# Shaping an antibody against Q58428

The target is the protein with UniProt accession Q58428, or possibly one domain of it, and the binder is an antibody Fv. All structures and binding outcomes here are computed predictions, not measurements.

Target sequence: SGGKDINYIEVNYEIKKGSLFPPGFVDCNENISYNDEVVLIKDDTFLGIGRALMSGFEMKKAKHGALVNIRNVKS

Starting design: VH: QITLKESGPTLVKPTQTLTLTCSFSGFSLSTSGVGVGWIRQPPGKALEWLALIDWDDDKYHTTSLKTRLTISKDTSKNQVVLTMTNMDPVDTATYYCAREYYDFWSGSDAFDIWGQGTTVTVSS VL: ELVLTQPPSVSAAPGQKVTISCSGSSSNIENNYVSWYQQLPGTAPKLLIYENNKRPSGIPDRFSGSKSGTSATLGITGLQTGDEADYYCGTWDSYLRAYVFGGGTELTVL

Here is the predicted structure of the unmutated complex.
């Protein structure tokens, strides 16, 4: 669960380094701010770390453009 | 064959509202991944993206002009309409509409087919 | 204010190669696909490159695109006088939630 303070982003696929686009997005902490470090998860499993390209509030309604710069992927 | 054509007044007085219509054929705005955008270009200057409306009726506007721009579509007529309020001489430009093709899964985003443009002069 | 920066002009002789740069940021060039547009004198822009490095049908392979970090580059080899045009980069900016064009580069073939 990690608590509600964590800058989490839930995705629906096994990520790779690069960009997270809207079709791969499921949910996030809406309090994330632009340029925050974020943790990417799937089914409560940590997948990697990225940097937010918009606020979490905006991520939840975005249909265009990358949401996250995925910097590191757990191997 | 895909075409887009801009129509509307070519001369507008300051403070008036400009209404431009983009009429297109060869594609439909009901098709997923398709949108129509408006781009302008003042004489001798760079392209400036203004607004976009997609197949899902989502709308996007350049931040600096957001309060002056309205974009809408009529899918049955294959038309997109741009309205810009409170026109000023600095808004003198050629206005283009262009088809936006967005690959939903990859996030690819480009204006692949453009209209010929219509020149709008804002003058007393 | 320019979100994407391009050199104002470049020039080279017929048959030579030029590159045109486009500098941006993490919210645009680095994480979103870059397109390039060619605008011949007196005409509407035409899509030249999409998805950083892909060519639409009918664009010869002497036009190429690449991207590294927050910078994108258009390459043109075998320059012809018919290549004299303005060239614009464009991409979505995730932070601004808007499409952005560079300031344009005028190519002169001497």
């Amino acid at each position: 669960s990690g608590g509600k303070d964590i800058n989490y982003i839930e995705v629906n696929y096994e990520i790779k380094k690069g960009s997270l686009f809207p079709p791969g997005f499921v949910d996030c902490n809406e309090n994330i701010s632009y340029n925050d470090e974020v943790v990417l998860i799937k089914d409560d499993t940590f997948l990697g770390i990225g940097r937010a390209l918009m606020s979490g509030f905006e991520m939840k309604k975005a249909k265009h453009g990358a949401l996250v710069n995925i910097r590191n992927v757990k191997s | 064959q895909i075409t887009l054509k801009e129509s509307g007044p070519t001369l507008v007085k300051p403070t008036q509202t400009l209404t431009l219509t983009c009429s297109f054929s060869g594609f439909s705005l009901s098709t997923s991944g398709v949108g129509v955008g408006w781009i302008r270009q003042p004489p001798g200057k760079a392209l400036e993206w203004l607004a976009l409306i997609d197949w899902d009726d989502d709308k996007y506007h350049t931040t600096s002009l957001k309060t002056r721009l309205t974009i809408s579509k009529d899918t049955s007529k294959n038309q997109v309409v741009l309205t810009m309020t409170n026109m000023d001489p600095v808004d003198t430009a050629t206005y283009y509409c262009a088809r936006e093709y967005y690959d939903f899964w990859s996030g690819s985003d480009a204006f692949d087919i453009w209209g010929q443009g219509t020149t709008v002069t804002v003058s007393s | 204010e320019l979100v994407l920066t391009q050199p104002p002009s470049v020039s080279a002789a017929p048959g030579q190669k030029v590159t045109i740069s486009c500098s941006g940021s993490s919210s645009n060039i680095e994480n979103n696909y870059v397109s390039w547009y060619q605008q011949l004198p007196g005409t509407a822009p035409k899509l030249l490159i999409y998805e950083n490095n892909k060519r639409p049908s009918g664009i010869p392979d002497r036009f190429s695109g690449s991207k590294s970090g927050t910078s994108a580059t258009l390459g043109i080899t075998g320059l012809q006088t018919g290549d004299e045009a303005d060239y614009y980069c464009g991409t979505w900016d995730s932070y601004l939630r808007a499409y952005v064009f560079g300031g344009g580069t005028e190519l002169t073939v001497l």

The site consists mostly of loops, including Ser19, Tyr34, Leu53 and the stretch Lys63, His64, Gly65 and Ala66. A helix contributes Pro22 and Pro23, and a strand contributes Asn69. Target residues carry no prefix, while H: and L: mark the antibody's heavy and light chains, each numbered sequentially.

## The light chain beside Ala66 and Asn69

Round 1 tries H:S30T + H:V34M + L:S94T, and predicted binding falls far behind that of the starting design. Neither CDR-H1 position has a steady target contact. In CDR-L3, threonine keeps serine's hydrogen bond to the Ala66 backbone and adds contact with Leu53. However, H:Glu100 loses its hydrogen bond to His64, and H:Trp105 leaves Pro23.

In round 2, modelled affinity following H:S30T + H:V34M + L:E30Y + L:E51D + L:L96K turns out higher, and all five changes are carried forward. Only L:Tyr30, in CDR-L1, meets the target, resting against Asn69, which glutamate merely grazed. Elsewhere, H:Tyr102 gains contact with Lys63 and H:Phe104 with Pro22. No single change can take the credit, but the return of both heavy-chain changes casts suspicion on L:S94T in round 1. Perhaps threonine's extra methyl group fits poorly there.

Round 3 applies H:L52H + L:Y30E, and the variant's predicted engagement with the target holds about steady.

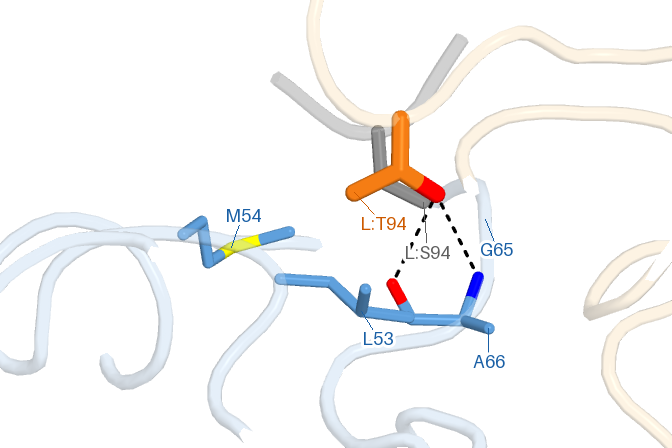
L:S94T from round 1 beside Leu53, Met54, Gly65 and Ala66, with the old side chain gray, the new one orange and target residues blue. The close-ups each come from a single predicted structure, whose polar contacts are dashed; only those that persist from model to model count as bonds in the text.



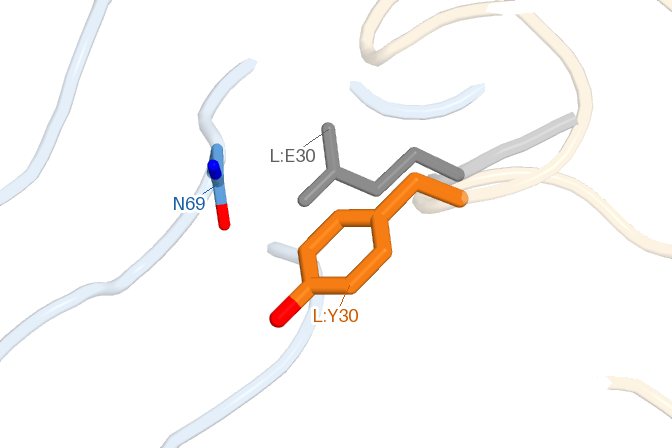
L:E30Y from round 2 beside target Asn69.

In the round 3 variant, CDR-H2's H:His52 lies more fully against His64 than leucine did, while the restored L:Glu30 only brushes Asn69. H:Asp109 gains a hydrogen bond to His64 as H:Tyr102 lets go of Lys63. The gains and losses may cancel, and neither change is kept.

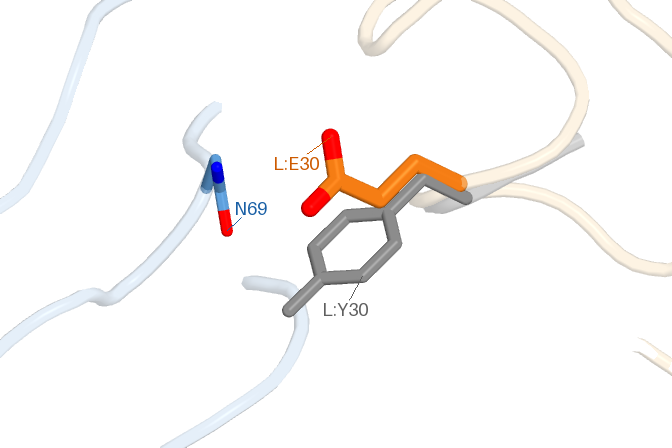
L:Y30E beside target Asn69.

## Heavy-chain loops around Lys63 and the prolines

In round 4, the computed effect of H:W55H, judged against the best design so far, is roughly neutral. Neither ring at this CDR-H2 position holds a steady target contact. H:Asp56 and H:Tyr102 lose bonds to Lys63, possibly offset by H:Trp105 reaching Gly24 and H:Asp109 bonding to His64. Tryptophan stays.

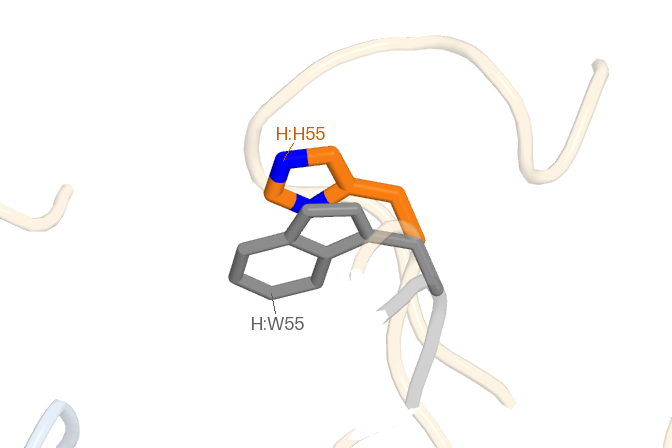
H:W55H, with no target residue close enough to be drawn.

Round 5 alters CDR-H3 by H:S106H, and what follows is a predicted impairment of binding. Serine and histidine both just skim Phe21, so the contacts do not explain the loss. Serine is retained.

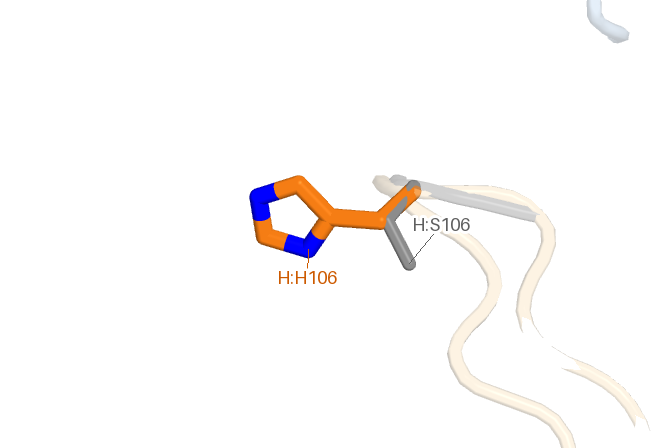
H:S106H, with no target residue within drawing range.

Round 6 brings H:F104Y + L:K96R, whose predicted binding slightly surpasses that of the best design so far. Tyrosine covers Pro22, Pro23 and Lys63 as phenylalanine did, in keeping with the way flat aromatic faces suit proline rings. Neither L:Lys96 nor L:Arg96 engages the target. H:Asp109 gains a hydrogen bond to His64, though the source of the small benefit is unclear. Both changes are kept.

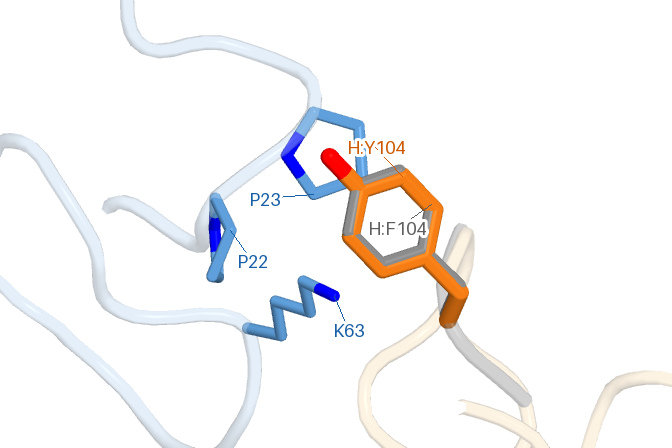
H:F104Y beside target Pro22, Pro23 and Lys63.

## The CDR3 loops and their neighbours

In round 7, expected affinity following H:Y104M + L:Y95E + L:R97H is far lower, and the set is discarded. Methionine gives up the ring's broad contact and scarcely reaches Pro23. In CDR-L3, L:Glu95 stays against Tyr34 and adds a hydrogen bond to it. L:His97 touches Met54 but replaces arginine's salt bridge to Glu58 with a hydrogen bond. Losing the aromatic cover or the charge pair could each contribute.

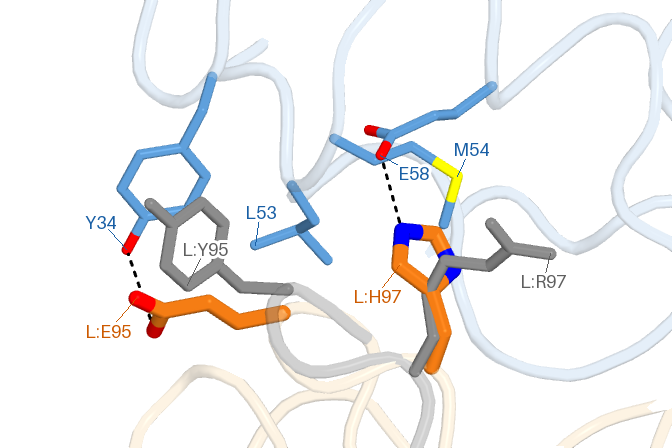
L:R97H and L:Y95E among target Tyr34, Leu53, Met54 and Glu58.

With H:D58W + H:Y102L in round 8, modelled engagement fades, and neither change survives. Tryptophan lies against Lys61 and Lys63 but cannot form aspartate's salt bridge to Lys63. Leucine still touches His64 but, having no hydroxyl, loses tyrosine's hydrogen bonds to the Lys63 and Gly65 backbone. Nonpolar contact seems a poor substitute for polar bonds along this loop.

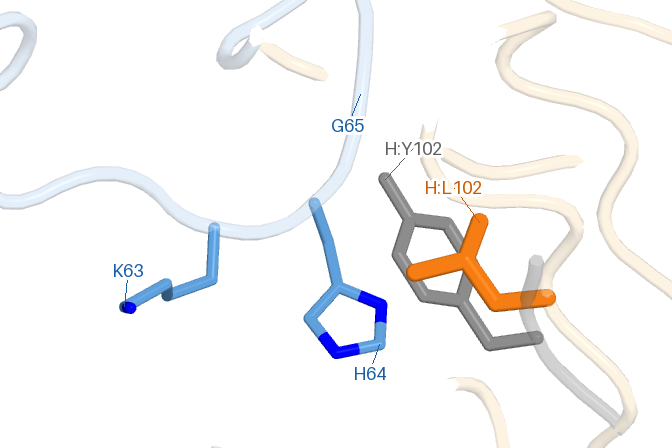
H:Y102L beside target Lys63, His64 and Gly65.

In round 9, the predicted effect of H:W55Y + H:W105Y + L:Y30D + L:A98G is an improvement, and all four are adopted. H:Tyr105 sits on Pro23 as tryptophan did, while H:Tyr55 and L:Gly98, like their predecessors, make no lasting contact. L:Asp30 largely gives up tyrosine's contact with Asn69, which suggests a ring is dispensable there. L:Asn31 settles against Ser19, but H:Tyr102 loses its bond to the Lys63 backbone, so the contacts offer no clear explanation.

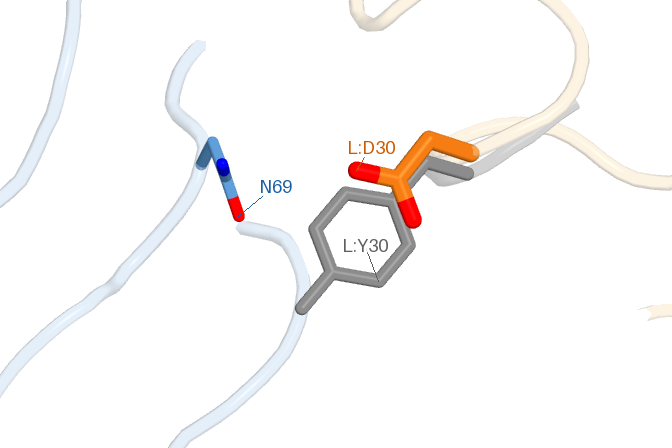
L:Y30D beside target Asn69.

## Polar contacts around Ser19 and His64

Round 10 introduces H:Y102H + L:N31L, and a large loss of predicted binding follows. In CDR-L1, asparagine hydrogen-bonds to Ser19 through both backbone and side chain and also touches Leu53 and Asn69, whereas leucine keeps only Leu53. H:His102 meets Pro23 instead of His64 and Gly65. The antibody shifts on the target, drawing H:Tyr104 off Pro22 and H:Tyr105 off Pro23. Either change could be responsible, and both are dropped.

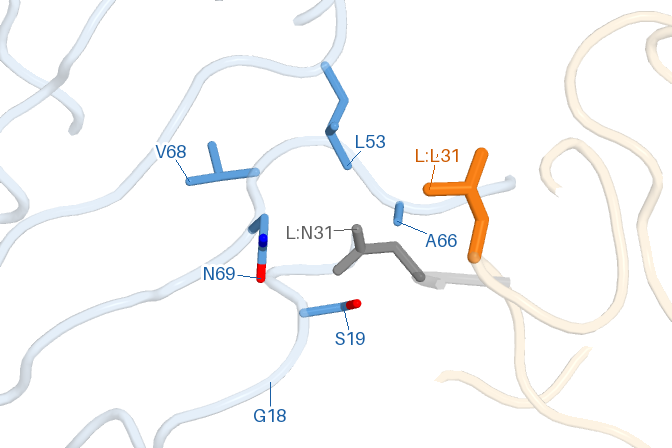
L:N31L among target residues including Ser19, Leu53 and Asn69.

In round 11, computed binding by the H:Y60S + H:E100T variant trails far behind the best design so far, which stands. Serine loses tyrosine's faint touch on His64, and threonine loses glutamate's hydrogen bond to it. H:Leu52 and H:Asp54 take up contact with His64, but the H:Asp58 salt bridge and the H:Tyr102 bond to Gly65 disappear. Glutamate's reach and charge may help hold this loop in register.

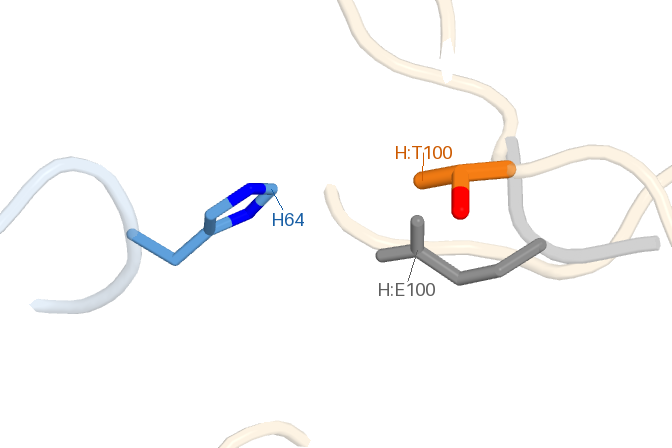
H:E100T beside target His64.

In round 12, predicted affinity after L:D30E + L:Y99W comes out slightly higher, and both changes are carried forward. The longer glutamate brushes Ser19 as well as Asn69, while neither L:Tyr99 nor L:Trp99 makes steady contact from CDR-L3. Such faint differences do not establish a cause.

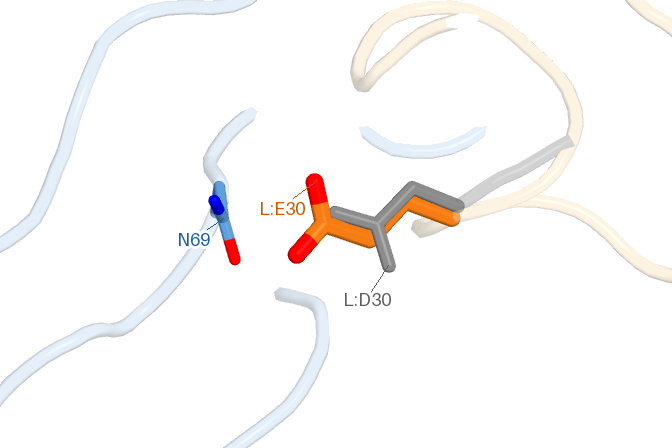
L:D30E beside target Asn69.

With H:D56Q + H:Y60N + H:D109L in round 13, engagement is expected to weaken slightly, and the set is left behind. Glutamine loses the salt bridge to Lys63, asparagine loses tyrosine's marginal contact with His64, and leucine cannot hydrogen-bond to His64 as aspartate did. The H:Asp58 salt bridge also goes. New contacts from H:Leu52 and H:Asp54 to His64 may soften these losses.

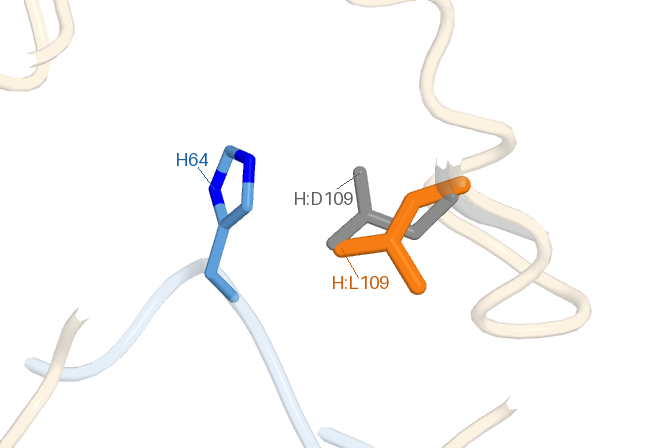
H:D109L beside target His64.

In round 14, the effect of L:N31Y alone is a large reduction in predicted binding, so asparagine stays. Tyrosine keeps the backbone bond to Ser19 and contact with Leu53 and Asn69, even adding a hydrogen bond to Asn69. It loses the side-chain bond and close fit to Ser19, however, and H:Tyr104 lifts off both prolines. Together with round 10, this suggests the position needs a compact polar side chain.

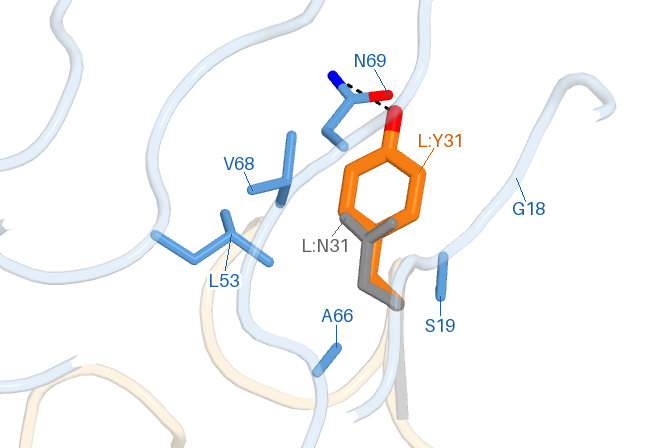
L:N31Y among target residues including Ser19, Leu53 and Asn69.

## The interface as a whole

The best design overall comes from round 12 and is predicted to bind far better than the start. It carries H:S30T + H:V34M + H:W55Y + H:F104Y + H:W105Y + L:E51D + L:L96R + L:A98G + L:Y99W, with L:Glu30 back as it began.

Final design: VH: QITLKESGPTLVKPTQTLTLTCSFSGFSLTTSGMGVGWIRQPPGKALEWLALIDYDDDKYHTTSLKTRLTISKDTSKNQVVLTMTNMDPVDTATYYCAREYYDYYSGSDAFDIWGQGTTVTVSS VL: ELVLTQPPSVSAAPGQKVTISCSGSSSNIENNYVSWYQQLPGTAPKLLIYDNNKRPSGIPDRFSGSKSGTSATLGITGLQTGDEADYYCGTWDSYRRGWVFGGGTELTVL

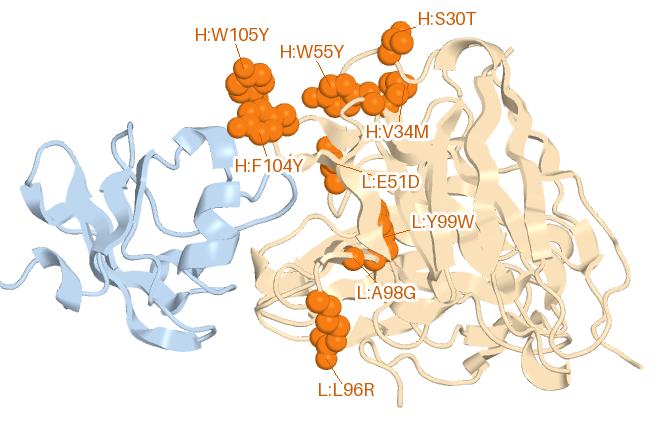
The final complex, with the target pale blue, the binder pale orange and side chains that differ from the start as orange spheres.

The predictions favor polar partners for the target's Lys63 to Ala66 loop. Acidic H:Asp56 and H:Asp58 pair with Lys63, while H:Glu100 and H:Asp109 bond to His64. H:Tyr102, L:Asn32, L:Ser94 and L:Arg97 hydrogen-bond to the loop's backbone, with the arginine now at His64 rather than Glu58.

Around this loop, they favor aromatic rings: H:Tyr104 and H:Tyr105 at the prolines, L:Trp92 on His64 and Gly65, and L:Tyr95 on Tyr34. Ser19 appears best served by the small amide of L:Asn31.

The clearest changes to avoid, because each is tested alone, are L:N31Y and H:S106H. Combined changes also argue, less directly, against branching at L:Ser94, shortening H:Glu100, removing the ring of H:Tyr104, or trading the loop's polar bonds for nonpolar contact.